A nanobody against an NB-ARC domain-containing protein

A glutamate on a strand of the target, an NB-ARC domain-containing protein from Fagaceae, offered both its side chain and its backbone for hydrogen bonding. The binder, a nanobody, met it with the CDR3 loop. All structures and binding outcomes described here were computed, and none was measured.

Target sequence: MISHKLSYAFQTDTKGLVGVDSQVKELMSLLAIGSNDVRIIGVWGMGGIGKTTLAKEVYWKVFSEFEGGCFITNIREVYDKSGLLPLQQKLICDILMEENVNIRDIDEGVLMIKNRLCHKRVLLVLDDVNQFKQLEKLAGEPNWFGQGSRVIITTREEHLLIRHKVYEIYEAQELDDDDALRLFSLKAFNKDHPVQDYLEMSKHL

Starting nanobody: EVQLVESGGGVVQPGGSLRLSCVASRISFSIHAMAWYRQTPGNQRDWLATIDRDGEAYYADSVKGRFTVSRDNAKNTVYLQMNSLRPEDTALYYCRDLRSSYWGQGTLVTVSS

A model of the two together, with the target as the first chain:
């Protein structure tokens, strides 16, 4: 009885046990910014635990180290509604800073990603991946990207990361309300102000 | 149900050394990244060091140069060698399997004269 109650309080109440700053520092170390390899890191955990929040914080902290970047939010939802083409389009447009790219099929999209990004040091976040095909067609192998590139994949399904043979898998630790609110406030500020203001704030953190 | 058991904590004078061990069971240890954290009363657990599956080690600035993480896959054990210990290193030390939410019970390190 007493050990069950202690187990419950100790095992299931891990909210805020590790702060966002510690998790971000550990993830950034695993990314090893500055080395010449191409590295894919997986962030795994249940929905709502803070995976997207961690990935966003890391993305904005290191974005300036890369020649181009793309954060694709809610891949599960976009894929279910519109398939892979809009995701490939966003990836190419954001990294190359182009307004329009016409991709007629998924295979053409893969070739365009490989051919146009293989010499570019890129930062790519694939958020909420739920099918292996999404990984195959958006970031199939490290050699699709230029030396020093980094890919972060968030997912609720660890087996996708294992199958993709990512460099390392990190299970996100649940954020407390203060850390979640802090990042929510920054996001709400960016909604009312240019993205440039958010980037200036990130550089000072 | 993964189990992590830390050991090797104790009382040491400033400038001293300790070696912590963490034995993991019921996991495929060789494919897991392992990390060390520490916690002082009233504070969150702070990340100290991580060793990935390939044996590459990463350190927080506060311990870089003084602490060394290593692993022995044959013994399912990760180690933390702590040198040049300071009073501010006094804490409860935990190991963690990065692919899960499992934590050990911790081992206490006290650095005092």
């Amino acid at each position: 009885m007493i050990s069950h109650k202690l187990s419950y309080a100790f095992q299931t109440d891990t909210k805020g046990l590790v702060g966002v700053d510690s998790q971000v520092k550990e993830l950034m170390s695993l990314l090893a910014i500055g080395s010449n390899d191409v590295r894919i890191i997986g962030v795994w955990g249940m929905g709502g635990i803070g995976k997207t929040t961690l990935a966003k914080e890391v993305y904005w902290k290191v974005f300036s180290e890369f020649e181009g970047g793309c954060f694709i939010t809610n891949i599960r939802e976009v894929y279910d509604k519109s398939g892979l083409l809009p995701l490939q389009q966003k990836l190419i447009c954001d990294i190359l800073m182009e307004e329009n790219v016409n991709i007629r099929d998924i295979d053409e999209g893969v070739l365009m990603i490989k051919n146009r990004l293989c010499h570019k040091r890129v930062l790519l976040v694939l958020d909420d991946v739920n099918q292996f095909k999404q990984l195959e067609k958006l970031a199939g192998e490290p050699n699709w990207f230029g030396q020093g590139s980094r890919v972060i994949i968030t997912t609720r399904e660890e087996h996708l990361l294992i199958r993709h043979k990512v460099y390392e898998i990190y299970e996100a630790q649940e954020l407390d309300d203060d850390d979640a609110l802090r990042l929510f406030s920054l996001k709400a500020f960016n909604k009312d102000h240019p993205v440039q203001d958010y980037l200036e704030m990130s550089k000072h953190l | 149900e993964v189990q992590l058991v830390e050991s090797g904590g104790g009382v040491v004078q400033p400038g001293g050394s300790l070696r912590l061990s963490c034995v993991a069971s019921r996991i495929s240890f060789s494919i897991h990244a392992m990390a060390w954290y520490r916690q002082t009363p009233g504070n969150q657990r702070d990340w100290l060091a991580t060793i990935d599956r390939d044996g590459e080690a990463y350190y927080a600035d506060s311990v870089k140069g003084r602490f060394t993480v290593s692993r022995d896959n044959a013994k399912n054990t990760v180690y933390l060698q702590m040198n040049s210990l300071r009073p501010e290193d006094t804490a409860l030390y935990y190991c963690r399997d990065l692919r899960s939410s499992y934590w050990g019970q911790g081992t206490l390190v006290t650095v005092s004269s």

Residues are numbered sequentially along each chain, without an antibody numbering scheme. That glutamate was the target's E171. Each step made replacements in the best binder so far, called the reference, which was initially the starting nanobody.

The first step combined R96N and S101K in CDR3. R96 had hydrogen-bonded to the backbone of target E171 and rested against Q173, while S101 also bonded to E171. The variant's predicted affinity fell far below that of the reference. No reliable binding pose emerged, and neither replacement could be blamed alone.

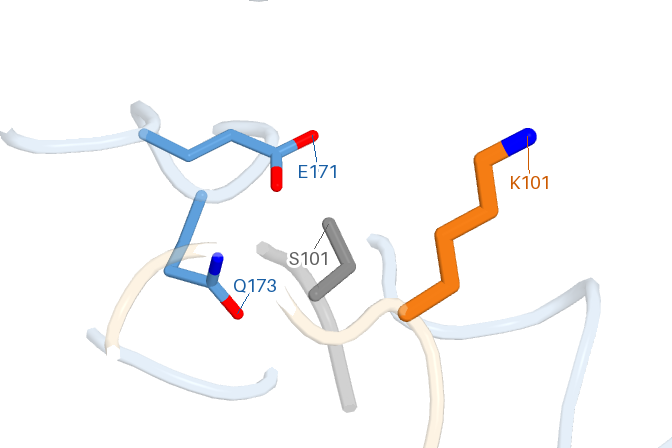
S101K overlaid on the earlier pose near target E171 and Q173, with the old side chain gray, the new one orange and target residues blue. Dashes in these pictures mark polar contacts in a single prediction; the discussion ignores those that don't recur across predictions.

D54N changed a CDR2 aspartate that only grazed target Y167. It appeared beneficial to predicted binding and entered the reference. The asparagine hydrogen-bonded to Y167 and lay against it as the pose shifted. Removing a negative charge near the target's acidic E168 may have helped.

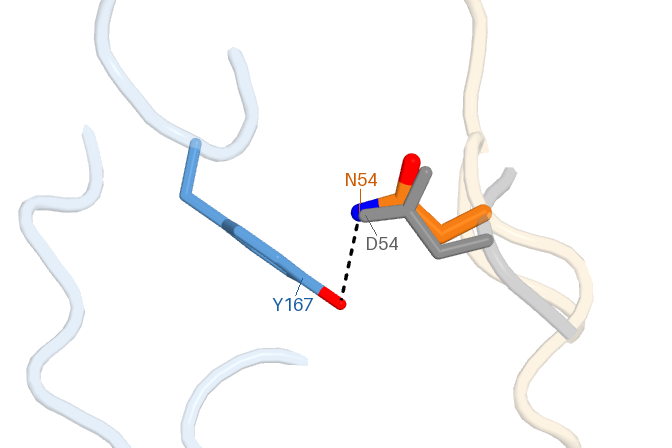
D54N beside target Y167.

R99W and S100Y came together in CDR3. R99 had formed a salt bridge with target E158 and touched W44 and I169, whereas S100 scarcely reached E171. The double variant was predicted to outbind the reference and succeeded it. In an adjusted pose, both new side chains hydrogen-bonded to E158, with W99 against target I162 and I169 and Y100 against W44. The rings probably covered nonpolar surface while still satisfying the carboxylate, though their shares of the gain were not separated.

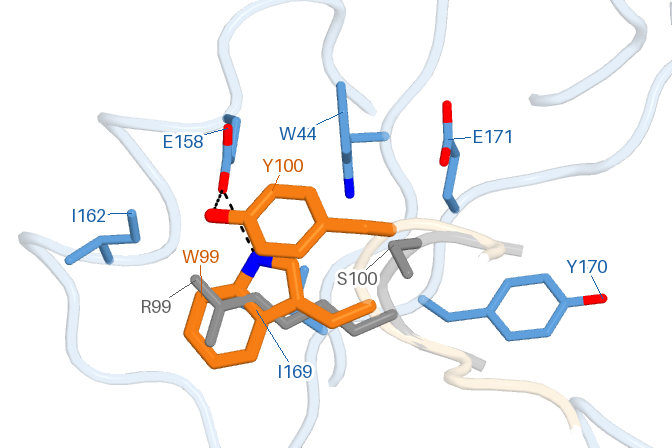
R99W and S100Y among target W44, E158, I162, I169, Y170 and E171.

The next step paired N54I with Y100W, replacing the binder's hydrogen-bond partner for target Y167 and the ring lying on W44 and E158. With these in place, the binder was expected to bind less well. I54 hardly reached Y167, and W100 kept a bond to E158 but leaned on target H4 instead of W44. Either loss could have mattered.

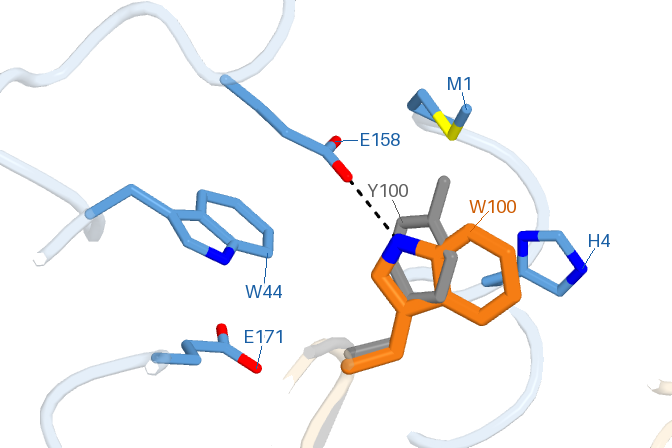
Y100W with target M1, H4, W44, E158 and E171.

I31Y, at a CDR1 residue that brushed target E168, accompanied Y100D, which again removed the ring from W44 and E158. When both were applied, modelled binding weakened sharply. Y31 remained peripheral, but D100 placed a negative charge beside E158. Repulsion and lost packing were the likeliest causes, although the tyrosine was not tested alone.

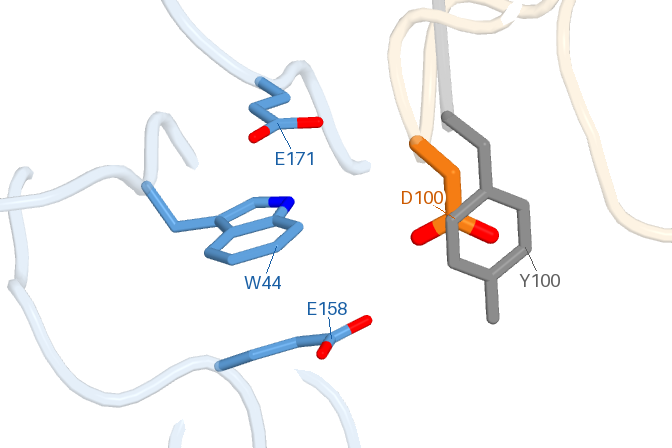
Y100D near target W44, E158 and E171.

R96V and S101N revisited the binder residues bonded to target E171, of which R96 by now also formed a salt bridge with E26. Predicted binding trailed that of the reference by a wide margin, and the complex could not be placed with confidence. Valine cannot reproduce arginine's charge or reach, but N101 may also have contributed.

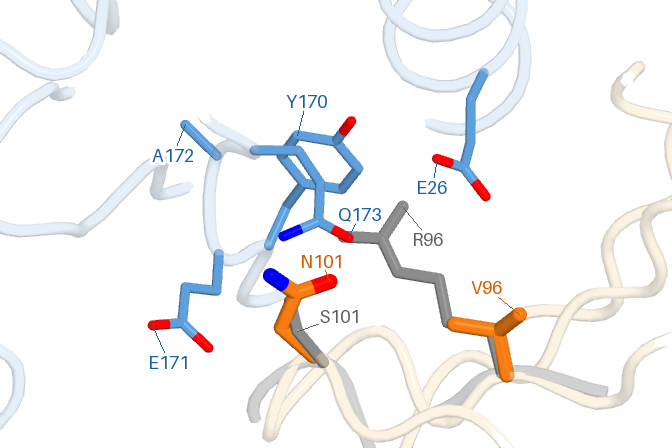
R96V and S101N overlaid on the earlier pose near target E26, Y170, E171, A172 and Q173.

R53G in CDR2 was combined with L98F in CDR3. R53 had formed a salt bridge with target E168 and bonded to the Y167 backbone; L98 lay against E26 and Y170 and paired with the E171 backbone. Computed affinity sank far below that of the reference. G53 kept only a backbone bond to E168, F98 reached target L30, and the pose moved, breaking framework contacts with G16, L17 and V18. The lost charge, the added bulk or both may have been responsible.

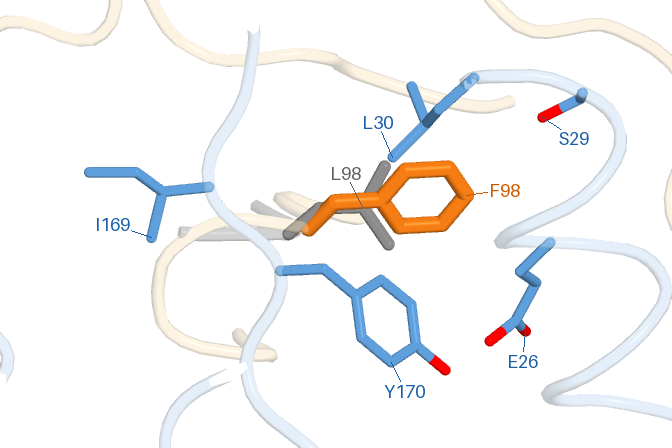
L98F among target E26, S29, L30, I169 and Y170.

L98S then replaced the same leucine, on target E26 and Y170, by itself. It appeared favorable for predicted binding and was carried forward. Serine preserved the backbone pairing with E171 and added hydrogen bonds to target E168 and the I169 backbone, while binder A33 settled against E168. A small polar side chain seemed to suit this strand better than a hydrophobic one.

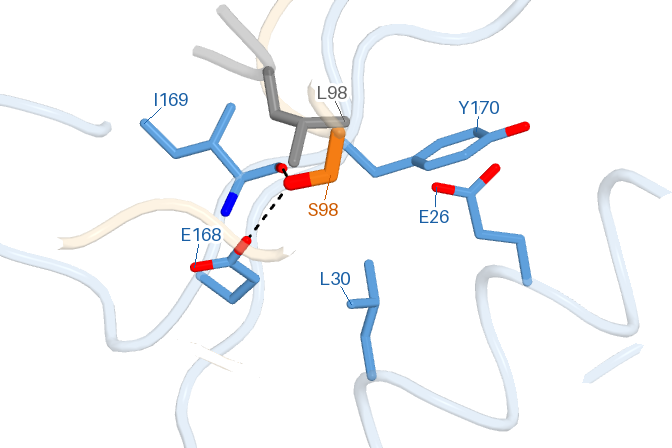
L98S among target E26, L30, E168, I169 and Y170.

T50H enlarged a CDR2 threonine that touched and hydrogen-bonded to S29 on a target helix. This binder was predicted to underperform the reference greatly. Histidine kept the bond and also reached target L30, but binder A33 and S98 lost their hold on E168. The ring may have helped itself to space at the expense of its neighbors.

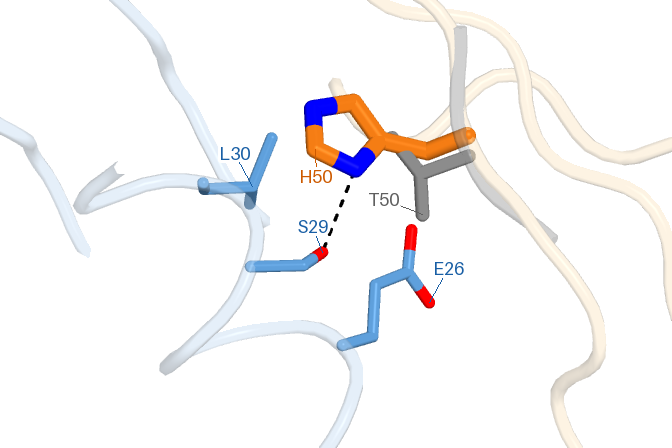
T50H beside target E26, S29 and L30.

A33Y replaced the CDR1 alanine that sat against target E168 and bonded to it through the backbone. The resulting binder was expected to bind much worse. No dependable pose was found, plausibly because so close an approach left no room for a ring.

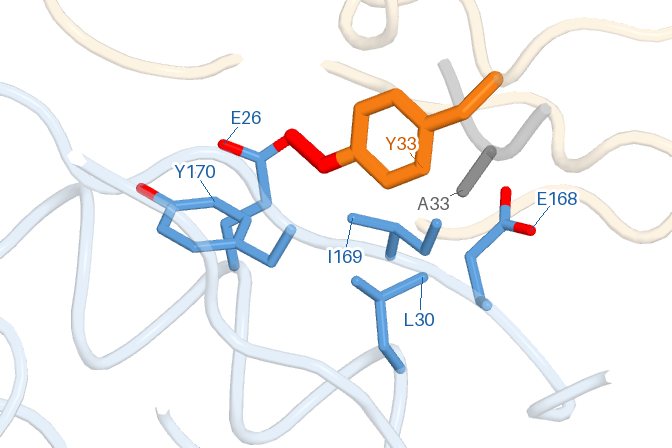
A33Y near target E26, L30, E168, I169 and Y170.

Y100R and Y102Q exchanged two CDR3 tyrosines, the first lying on target W44 and E158, the second skimming Y8 and Q11. Together they weakened predicted binding. The pose shifted, R100 formed a salt bridge with E158 but left W44, and Q102 found no lasting partner. The charge pair apparently did not repay the lost aromatic contacts.

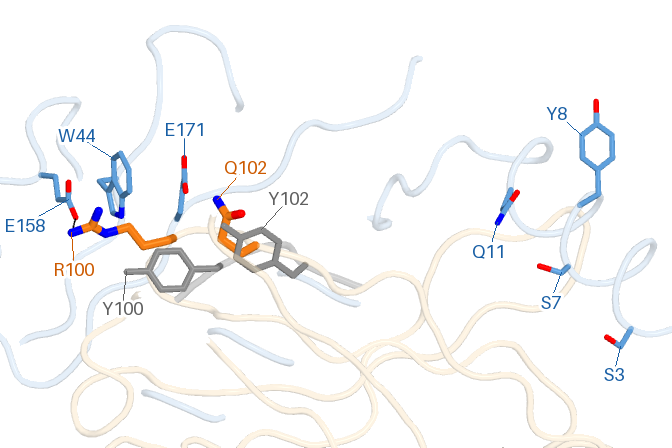
Y100R and Y102Q with target S3, S7, Y8, Q11, W44, E158 and E171.

Y58N removed a CDR2 ring resting on target S29 and A32. Modelled binding resembled that of the reference, which was retained. Asparagine stayed against S29 and bonded to its backbone, and binder D52 and E56 gained salt bridges with target R39. These gains perhaps offset the loss of the ring and of binder S98's bonds to E168 and I169.

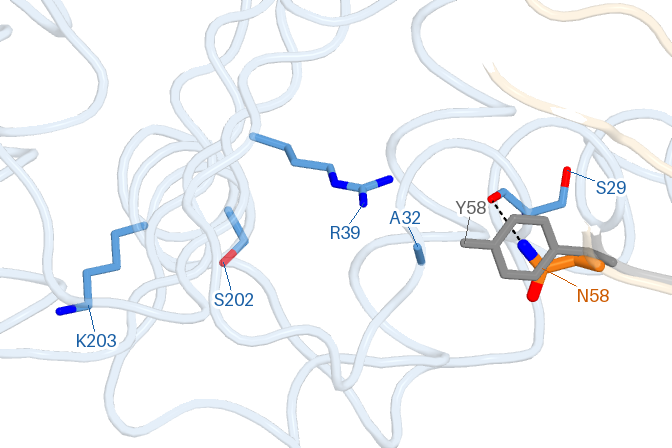
Y58N near target S29, A32, R39, S202 and K203.

Y59F altered the adjacent binder tyrosine, which had no persistent contact with the target. Predicted affinity stayed about level, and the replacement was not kept. Phenylalanine was equally uninvolved, so the hydroxyl probably added little.

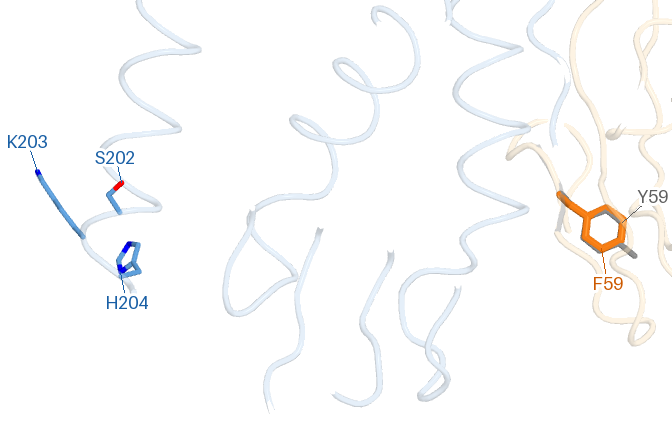
Y59F with target S202, K203 and H204.

Y59F was then joined by Y100K, at the ring on target W44 and E158. The pair appeared detrimental to predicted binding. F59 again made no lasting contact, while K100 formed a salt bridge with E158 but lacked the W44 packing, and the pose moved. Because Y59F alone had been neutral, lysine was the probable cause.

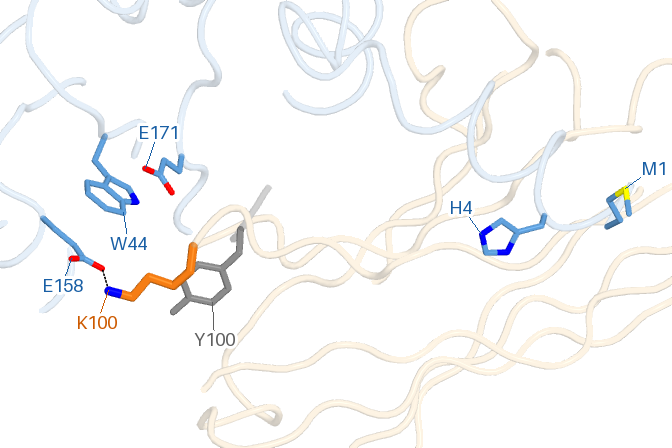
Y100K with target M1, H4, W44, E158 and E171.

N54D restored the original aspartate where asparagine hydrogen-bonded to target Y167. The variant was predicted to fall short of the reference. Aspartate made the bond too, although binder S98 lost its bonds to E168 and I169. The cost therefore seemed to come from putting a negative charge near an acidic surface.

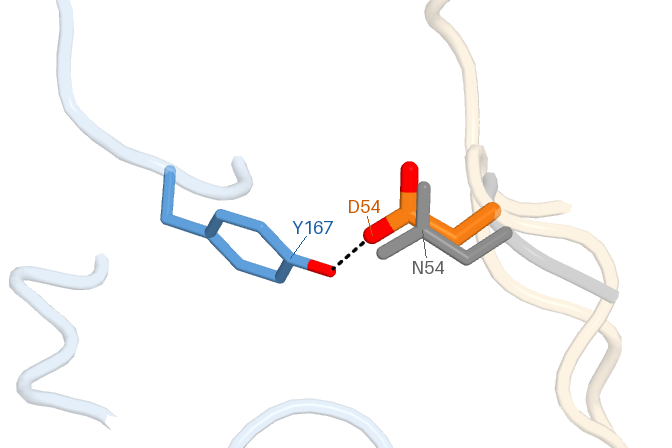
N54D beside target Y167.

S98D replaced the binder serine bonded to target E168 and the backbones of I169 and E171. With it, expected binding weakened greatly, and no credible pose was obtained. A carboxylate between the target's E26 and E168 would probably be repelled, and could not donate hydrogen bonds as serine did.

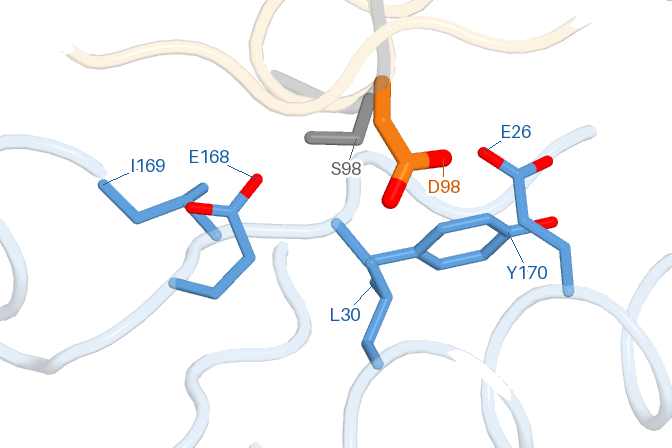
S98D overlaid on the earlier pose near target E26, L30, E168, I169 and Y170.

The best design overall carried D54N, L98S, R99W and S100Y. Its modelled interface was confident, and it was predicted to bind far better than the starting nanobody.

Final nanobody: EVQLVESGGGVVQPGGSLRLSCVASRISFSIHAMAWYRQTPGNQRDWLATIDRNGEAYYADSVKGRFTVSRDNAKNTVYLQMNSLRPEDTALYYCRDSWYSYWGQGTLVTVSS

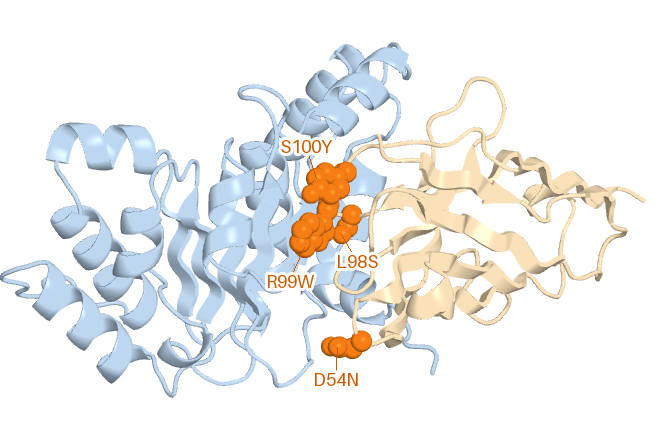
The final complex, with the target pale blue, the binder pale orange and side chains differing from the start as orange spheres.

The predictions favored a binder that met this acidic site with hydrogen-bond donors and well-placed rings. Along the target strand from E168 to E171, they favored a small residue at binder position 33 and serine at 98, with neutral asparagine at 54 beside target Y167. R53, R96 and S101 of the binder appeared worth keeping, although they were only changed in pairs. Around target W44, E158 and I169, the preferred combination was W99 and Y100, and a positive charge at 100 seemed no substitute for tyrosine. The binder's framework residues Y37, Q44, R45, W47 and W103, never varied, held the target's loop around L17 and helix around E26, while positions 58 and 59 tolerated the replacements tried. The models argued against bulk at binder positions 33 and 50, and against acidic side chains at 54, 98 and probably 100.